# Shaping a minibinder against a Trypanosoma SPRY domain

A lone tryptophan sat in a loop at the binding site, among leucines, arginines and a short strand. The site belonged to a SPRY domain-containing protein from Trypanosoma, and its partner was a helical minibinder of 79 residues.

Target sequence: MDSINSVTFEWVRAGPAYTLDGPHVYHSGCLGSYQPAIGGLEMPAGHGKYFYEIQTSDTRCKVGVCTEDAFLSNVNLGDVELHAAQPSSSLNSRLSEANCCLFNCLTCAVEVNGVEVRSLWRLLVPSAGARFGFLVNTDEGAVQLYVNGEYQGLIADTATGFKGKKLRPCIALDAPPTCGAGAEANKSSASVVPPRKIIASTA

Starting binder sequence: SSLEGANLKLFRRVLRRIYRRVKRQLREKGVELSADDIVKVVRARINHAIREDNEEWAKENGFTGPVTYEDVREGIKQL

Computed backbone of the complex, before any changes:
């Protein structure tokens, strides 16, 4: 547990809007906005640090980490859409039991169970093809974000509630804005980046 | 909504500044976003400021909570 496990994995469970192909996820339908897709990498609590990187096709993607129990095995993932919730006149104090922490590639907001909890606003808009790296500290339940190899900050901390829980990679892709002749060009995808590219220098 | 009352003029000033910055940065990077996506980006930037990660002006000016998509969409139409 003294080193960082820089890993690759395949997607193992996803909503029906997706086609899975090993390390690749494609939004293959006209419907199904931000359904979850779950990675096969298991990150048990107290097992040190893991690093993985997801490359996205466009800004209509959310990428991050969830708990093993975020989506129970009997849940139909086609019934789950991970949209940003509009909070009431006060911030949601229930975030301490988070199941899913995603970085919104469009808004640069961190969303915990769909609630915007912070923003990495210094990022303007990640380019198409950007790589999103996640340093997952299973001893502390903390997650740090890198974009194209550059550190951006924490996306999960003690308030997120990941400590002591088994974690997995999690993403969500939006449906195309229109369905028709141009719909194939507008479909989002994401891919696990092979580990050798993850070792690029970061300060 | 968080925009009722005396803060509308300040909101419009902040909105104009953030919107122009976002538009400039998109142009500089050659990124095209839909009008809807621009509203989402601008809303997120304003709500970051209200959450006080980096600014205290929201407290001093009486914002009661995060601005909505419609607040930003309507505000952008008036620019």
């Amino acid at each position: 547990m003294d080193s960082i496990n820089s890993v690759t994995f395949e997607w193992v469970r996803a909503g029906p809007a997706y086609t899975l192909d090993g390390p690749h996820v494609y939004h293959s339908g006209c419907l199904g906005s931000y359904q979850p897709a779950i990675g096969g990498l298991e990150m048990p609590a107290g097992h040190g640090k893991y690093f993985y990187e997801i490359q996205t096709s466009d800004t209509r993607c959310k990428v991050g980490v969830c708990t093993e129990d975020a989506f129970l095995s009997n849940v139909n993932l086609g019934d789950v859409e991970l949209h940003a919730a509009q909070p009431s006149s006060s911030l949601n104090s229930r975030l301490s039991e988070a199941n899913c922490c995603l970085f919104n590639c469009l808004t640069c907001a961190v969303e915990v169970n769909g609630v915007e909890v912070r923003s990495l606003w210094r990022l303007l808009v990640p380019s198409a093809g950007a790589r999103f790296g996640f340093l997952v500290n299973t001893d502390e339940g903390a997650v740090q974000l890198y974009v194209n190899g550059e550190y951006q900050g924490l996306i999960a901390d003690t308030a997120t509630g990941f400590k002591g829980k088994k974690l997995r990679p999690c993403i969500a892709l939006d449906a195309p804005p229109t369905c028709g002749a141009g719909a194939e060009a507008n479909k989002s995808s994401a891919s696990v980046v092979p580990p050798r590219k993850i070792i690029a220098s970061t300060a | 909504s968080s925009l009722e009352g005396a803060n509308l003029k300040l909101f419009r000033r902040v909105l104009r500044r953030i919107y122009r910055r976002v538009k400039r940065q998109l142009r500089e990077k050659g990124v095209e976003l839909s009008a809807d996506d621009i509203v989402k980006v601008v809303r997120a930037r304003i709500n970051h400021a209200i959450r006080e990660d980096n600014e205290e002006w929201a407290k001093e000016n009486g914002f009661t909570g995060p601005v909505t998509y419609e607040d930003v969409r309507e505000g952008i139409k008036q620019l």

All structures and effects described here were computed, and none was confirmed by experiment. Each mutant was made from the best binder so far, called the baseline, and compared with it.

1. Binder Ala44 was changed to Tyr and Arg45 to Met. Both lay in helix 2, against target Thr107 and Trp121 respectively. Carrying these mutations, the binder formed a far weaker predicted interaction than the baseline, and they were dropped. No reliable binding pose emerged. Tyrosine may have crowded Thr107, or methionine may have been a poor substitute beside the tryptophan ring.

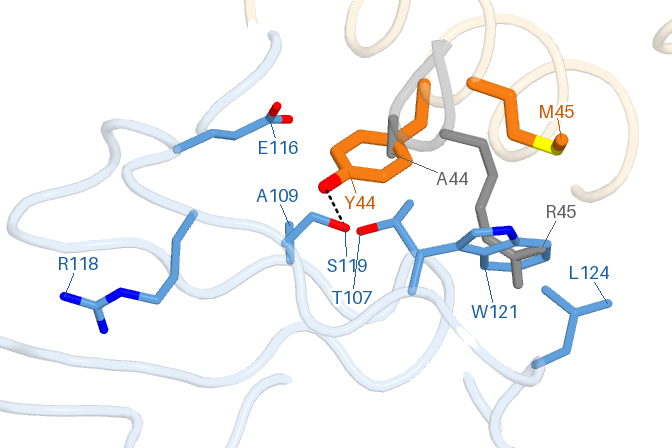
Ala44 to Tyr and Arg45 to Met near target Thr107 and Trp121, with old side chains gray, new ones orange and target residues blue. These views use one predicted model apiece and draw its polar contacts as dashes; a bond that most other predictions lack is treated as absent in the text.

2. In the binder's loops, Val31 became Arg and Asp53 became Glu. The valine had only grazed target Val125, and the aspartate had no lasting contact. This mutant was expected to bind more avidly and became the baseline. The pose shifted, and Arg31 hydrogen-bonded to the backbone of target Val125 and Pro126 while resting on Ser127. Glu53 stayed clear of the target, so arginine's reach and hydrogen-bond donors were the likelier cause, although neither mutation was tested alone.

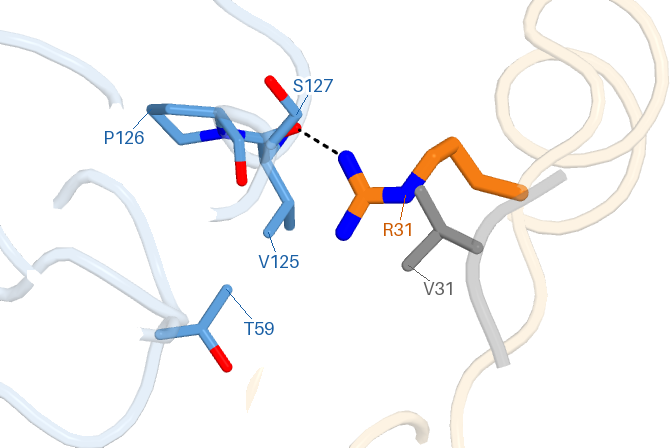
Val31 to Arg beside target Val125, Pro126 and Ser127.

3. Binder Arg31, with its backbone hydrogen bonds, was changed to His, and Leu33, a loop residue lying on target Leu106, to Trp. The pair amounted to a large downgrade in predicted binding and was discarded. The binder could not be placed with confidence. Histidine was perhaps too short to reach the backbone, or tryptophan too bulky for the leucine's place.

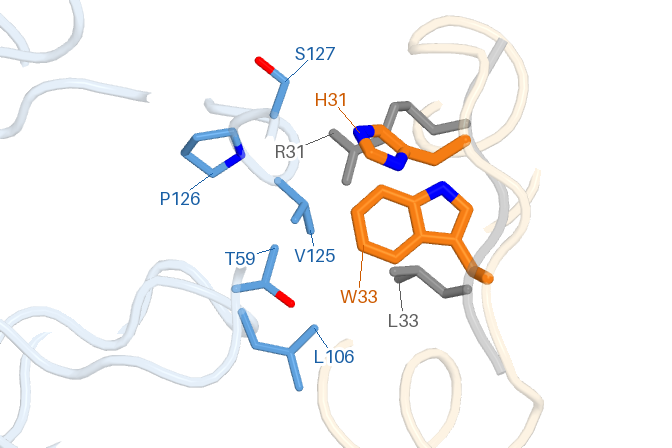
Arg31 to His and Leu33 to Trp near target Leu106, Val125 and Pro126.

4. Binder Leu33, the neighbor of target Leu106, was changed to Gln alone. In the prediction, this left the binder far less able to bind, so leucine stayed. No dependable pose remained. Glutamine is similar in size but polar, which suggested that this contact needed a hydrophobic side chain.

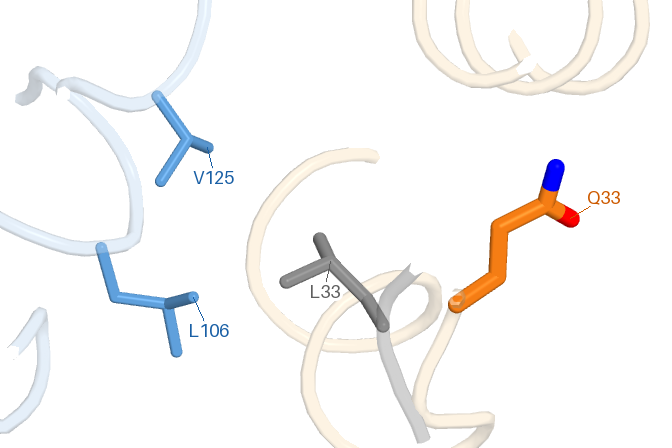
Leu33 to Gln beside target Leu106 and Val125.

5. In binder helix 2, Arg45 became Met and Arg51 became Phe. The first had rested on target Trp121, while the second had touched target Leu91 and hydrogen-bonded to the Glu116 backbone. The computed consequence was greatly weakened binding, and both arginines were retained. The mutant's placement was uncertain, possibly because both replacements lacked charge and side-chain hydrogen-bond donors.

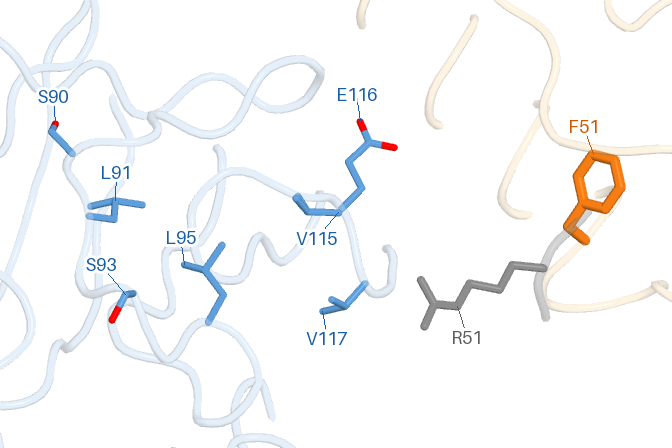
Arg51 to Phe near target Leu91, Glu116 and Val117.

6. Binder Gln25, in helix 1 against target Leu124, was changed to Trp, and His48, in helix 2 against target Ser119 and Trp121, to Asp. Modelled binding afterward was sharply reduced, and the baseline stood. There was no trustworthy pose to inspect. Bulk at position 25 or a partly buried charge at 48 could have been responsible.

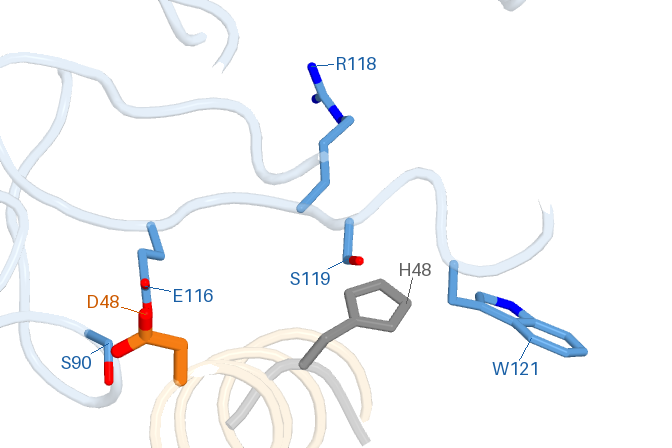
His48 to Asp beside target Ser119 and Trp121.

7. Binder Gln25 and Arg31, which met the target loop from Leu124 to Ser127, were both changed to Phe. With these rings, the binder formed a much weaker computed interaction than the baseline and was set aside. It found no convincing pose. The phenylalanine side chain cannot reproduce arginine's hydrogen bonds, though the ring at 25 may also have hurt.

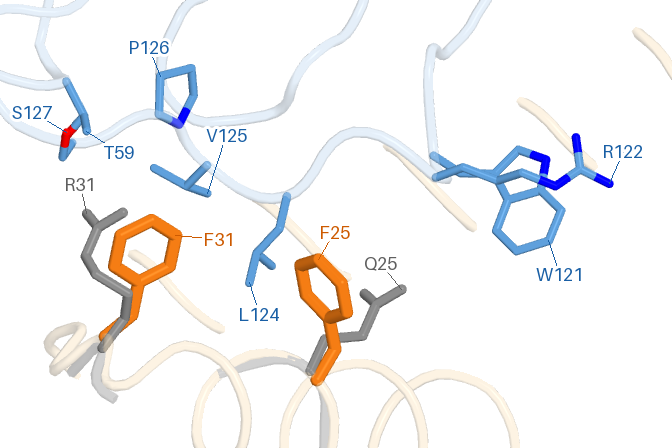
Gln25 to Phe and Arg31 to Phe along target Leu124 through Ser127.

8. In binder helix 2, Val41 became Trp and His48 became Met. The valine had touched target Leu106, and the histidine target Ser119 and Trp121. This mutant was expected to bind far less avidly and was not kept. Its position on the target was unresolved. Tryptophan plausibly overfilled the space by Leu106, while methionine removed a polar group near Ser119.

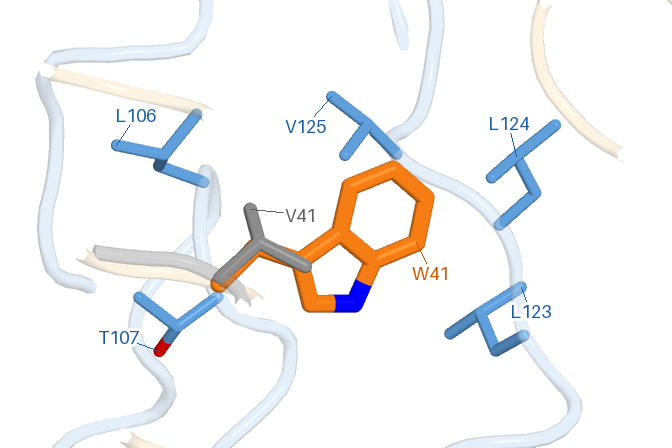
Val41 to Trp near target Leu106, Thr107 and Leu123.

9. Binder Gln25, on target Leu124, was changed to Leu, and Arg31, bonded to the target loop backbone, to Ile. This counted as a downgrade in predicted binding, and the baseline held. In a shifted pose, Leu25 touched target Leu124 and Val125, Ile31 touched Val125, and binder Lys29 lost contact with Leu124. The added hydrophobic packing apparently did not repay the lost hydrogen bonds.

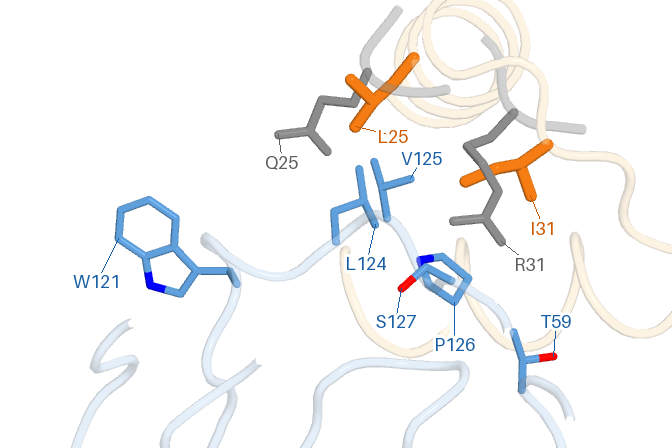
Gln25 to Leu and Arg31 to Ile near target Leu124, Val125 and Pro126.

10. Binder Glu55, in helix 3 and without a persistent target contact, was changed to Met. The mutant was predicted to be about as able to bind as the baseline, which was retained. Methionine did not engage the target either, probably explaining the indifference.

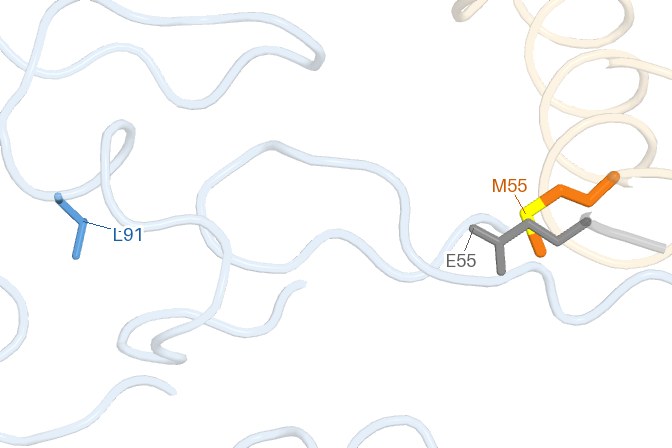
Glu55 to Met, shown with target Leu91.

11. In the binder's loops, Leu33 became His and Thr64 became Val. The leucine had lain against target Leu106, and the threonine had just brushed target Leu91. The predicted consequence was much weaker binding, and neither mutation was kept. No clear pose emerged. The loss echoed that with glutamine at 33, although Val64 may have contributed.

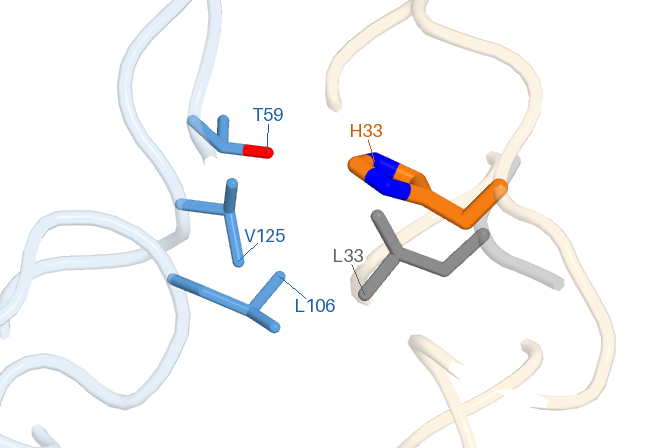
Leu33 to His beside target Leu106 and Val125.

12. Binder Asp37, in helix 2 against target Leu106, was changed to Trp, and loop residue Pro66, against target Pro87, to Leu. Computed binding after these mutations fell steeply, so both were abandoned. The complex was too uncertain to interpret. Crowding at Leu106 or a loosened binder loop was a possible cause.

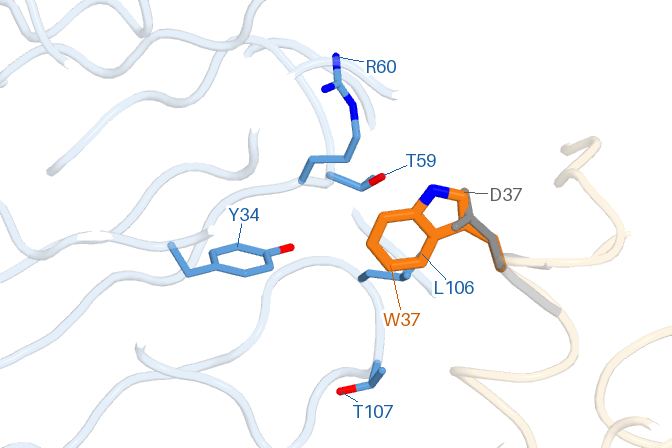
Asp37 to Trp near target Arg60, Leu106 and Thr107.

13. Binder Lys40, in helix 2 alongside target Leu106, was changed to Glu. Carrying this charge reversal, the binder formed a stronger predicted interaction and became the baseline. The pose shifted, and Glu40 lay against both target Leu106 and Thr107. Better seating on that loop may have helped, but the contacts did not explain any preference for negative charge.

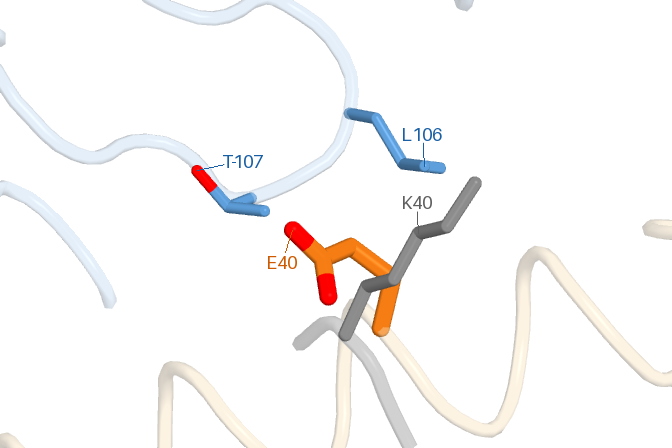
Lys40 to Glu beside target Leu106 and Thr107.

14. Binder Arg31, now simply resting on target Ser127, became His, and Arg45, now only skimming target Trp121, became Val. The mutant was expected to bind much less avidly and was dropped. It had no reliable pose. The modest old contacts hardly explained this, but every earlier mutant lacking either baseline arginine had also lost ground.

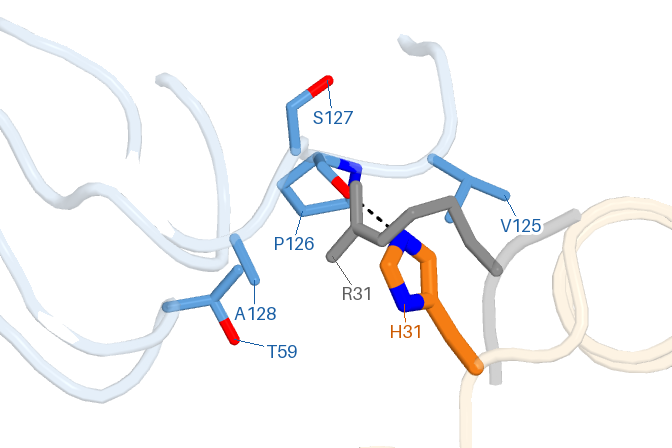
Arg31 to His near target Val125, Pro126 and Ser127.

15. Binder Arg31, on target Ser127, was changed to Tyr, and Ala44, on target Thr107, to Arg. The pair was a severe downgrade in modelled binding and was rejected. The binder adopted a different pose, in which neither new residue held a target contact. As with tyrosine earlier, a large residue at 44 may have pushed the helix away, though Arg31 was lost too.

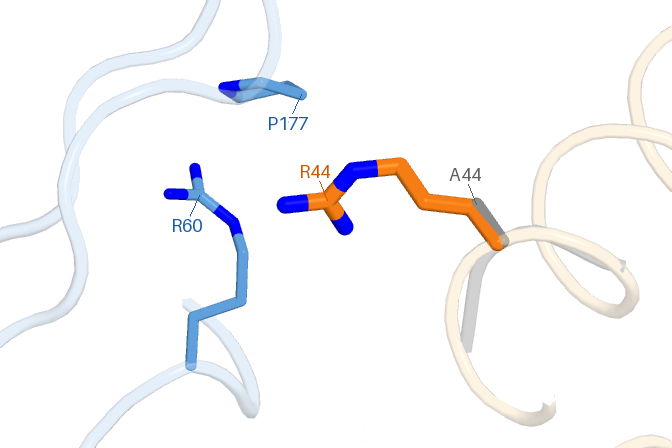
Ala44 to Arg, shown with target Arg60 and Pro177.

16. Binder Gln25, on target Leu124, became Val, and His48, on target Ser119 and Trp121, became Asn. These mutations were predicted to leave the binder better able to bind, and both were kept. Val25 met target Leu123, and Asn48 hydrogen-bonded to the target Ser119 backbone. Binder Arg45 also reached Leu123, and binder Arg51 gained a hydrogen bond to the target Val117 backbone. The smaller side chains may together have let the helices settle closer.

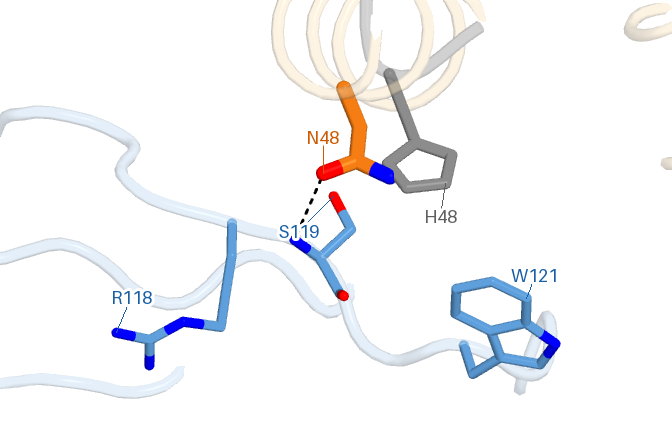
His48 to Asn near target Arg118, Ser119 and Trp121.

Mutant 16 was the best design, with a confidently modelled interface and far better predicted binding than the start. It carried Gln25 to Val, Val31 to Arg, Lys40 to Glu, His48 to Asn and Asp53 to Glu.

Final binder sequence: SSLEGANLKLFRRVLRRIYRRVKRVLREKGRELSADDIVEVVRARINNAIREENEEWAKENGFTGPVTYEDVREGIKQL

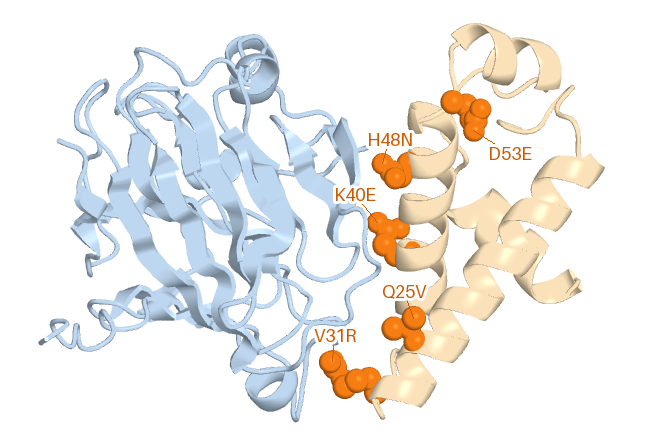
The final complex, with the target pale blue, the binder pale orange and side chains that differ from the start as orange spheres.

The predictions favored snug packing by modestly sized side chains. Binder Leu33, Asp37, Glu40 and Val41 surrounded target Leu106, and small Ala44 fitted against target Thr107. Binder Val22 and Val25 covered target Leu123, while binder Leu26 met target Val125. Single mutations supported leucine at 33 and glutamate at 40, the latter despite the nearby negative charge of target Glu116.

They also favored hydrogen bonds to the target's backbone: from binder Arg31 to Val125 and Pro126, Arg45 to Leu120 and Trp121, Asn48 to Ser119, and Arg51 to Val117. Binder Arg43 and Arg51 added salt bridges to target Glu116. The changes to avoid, inferred mostly from paired mutations, were polar residues at 33, bulky replacements at 25, 33, 37, 41 or 44, aspartate or methionine at 48, and loss of arginine at 31, 45 or 51.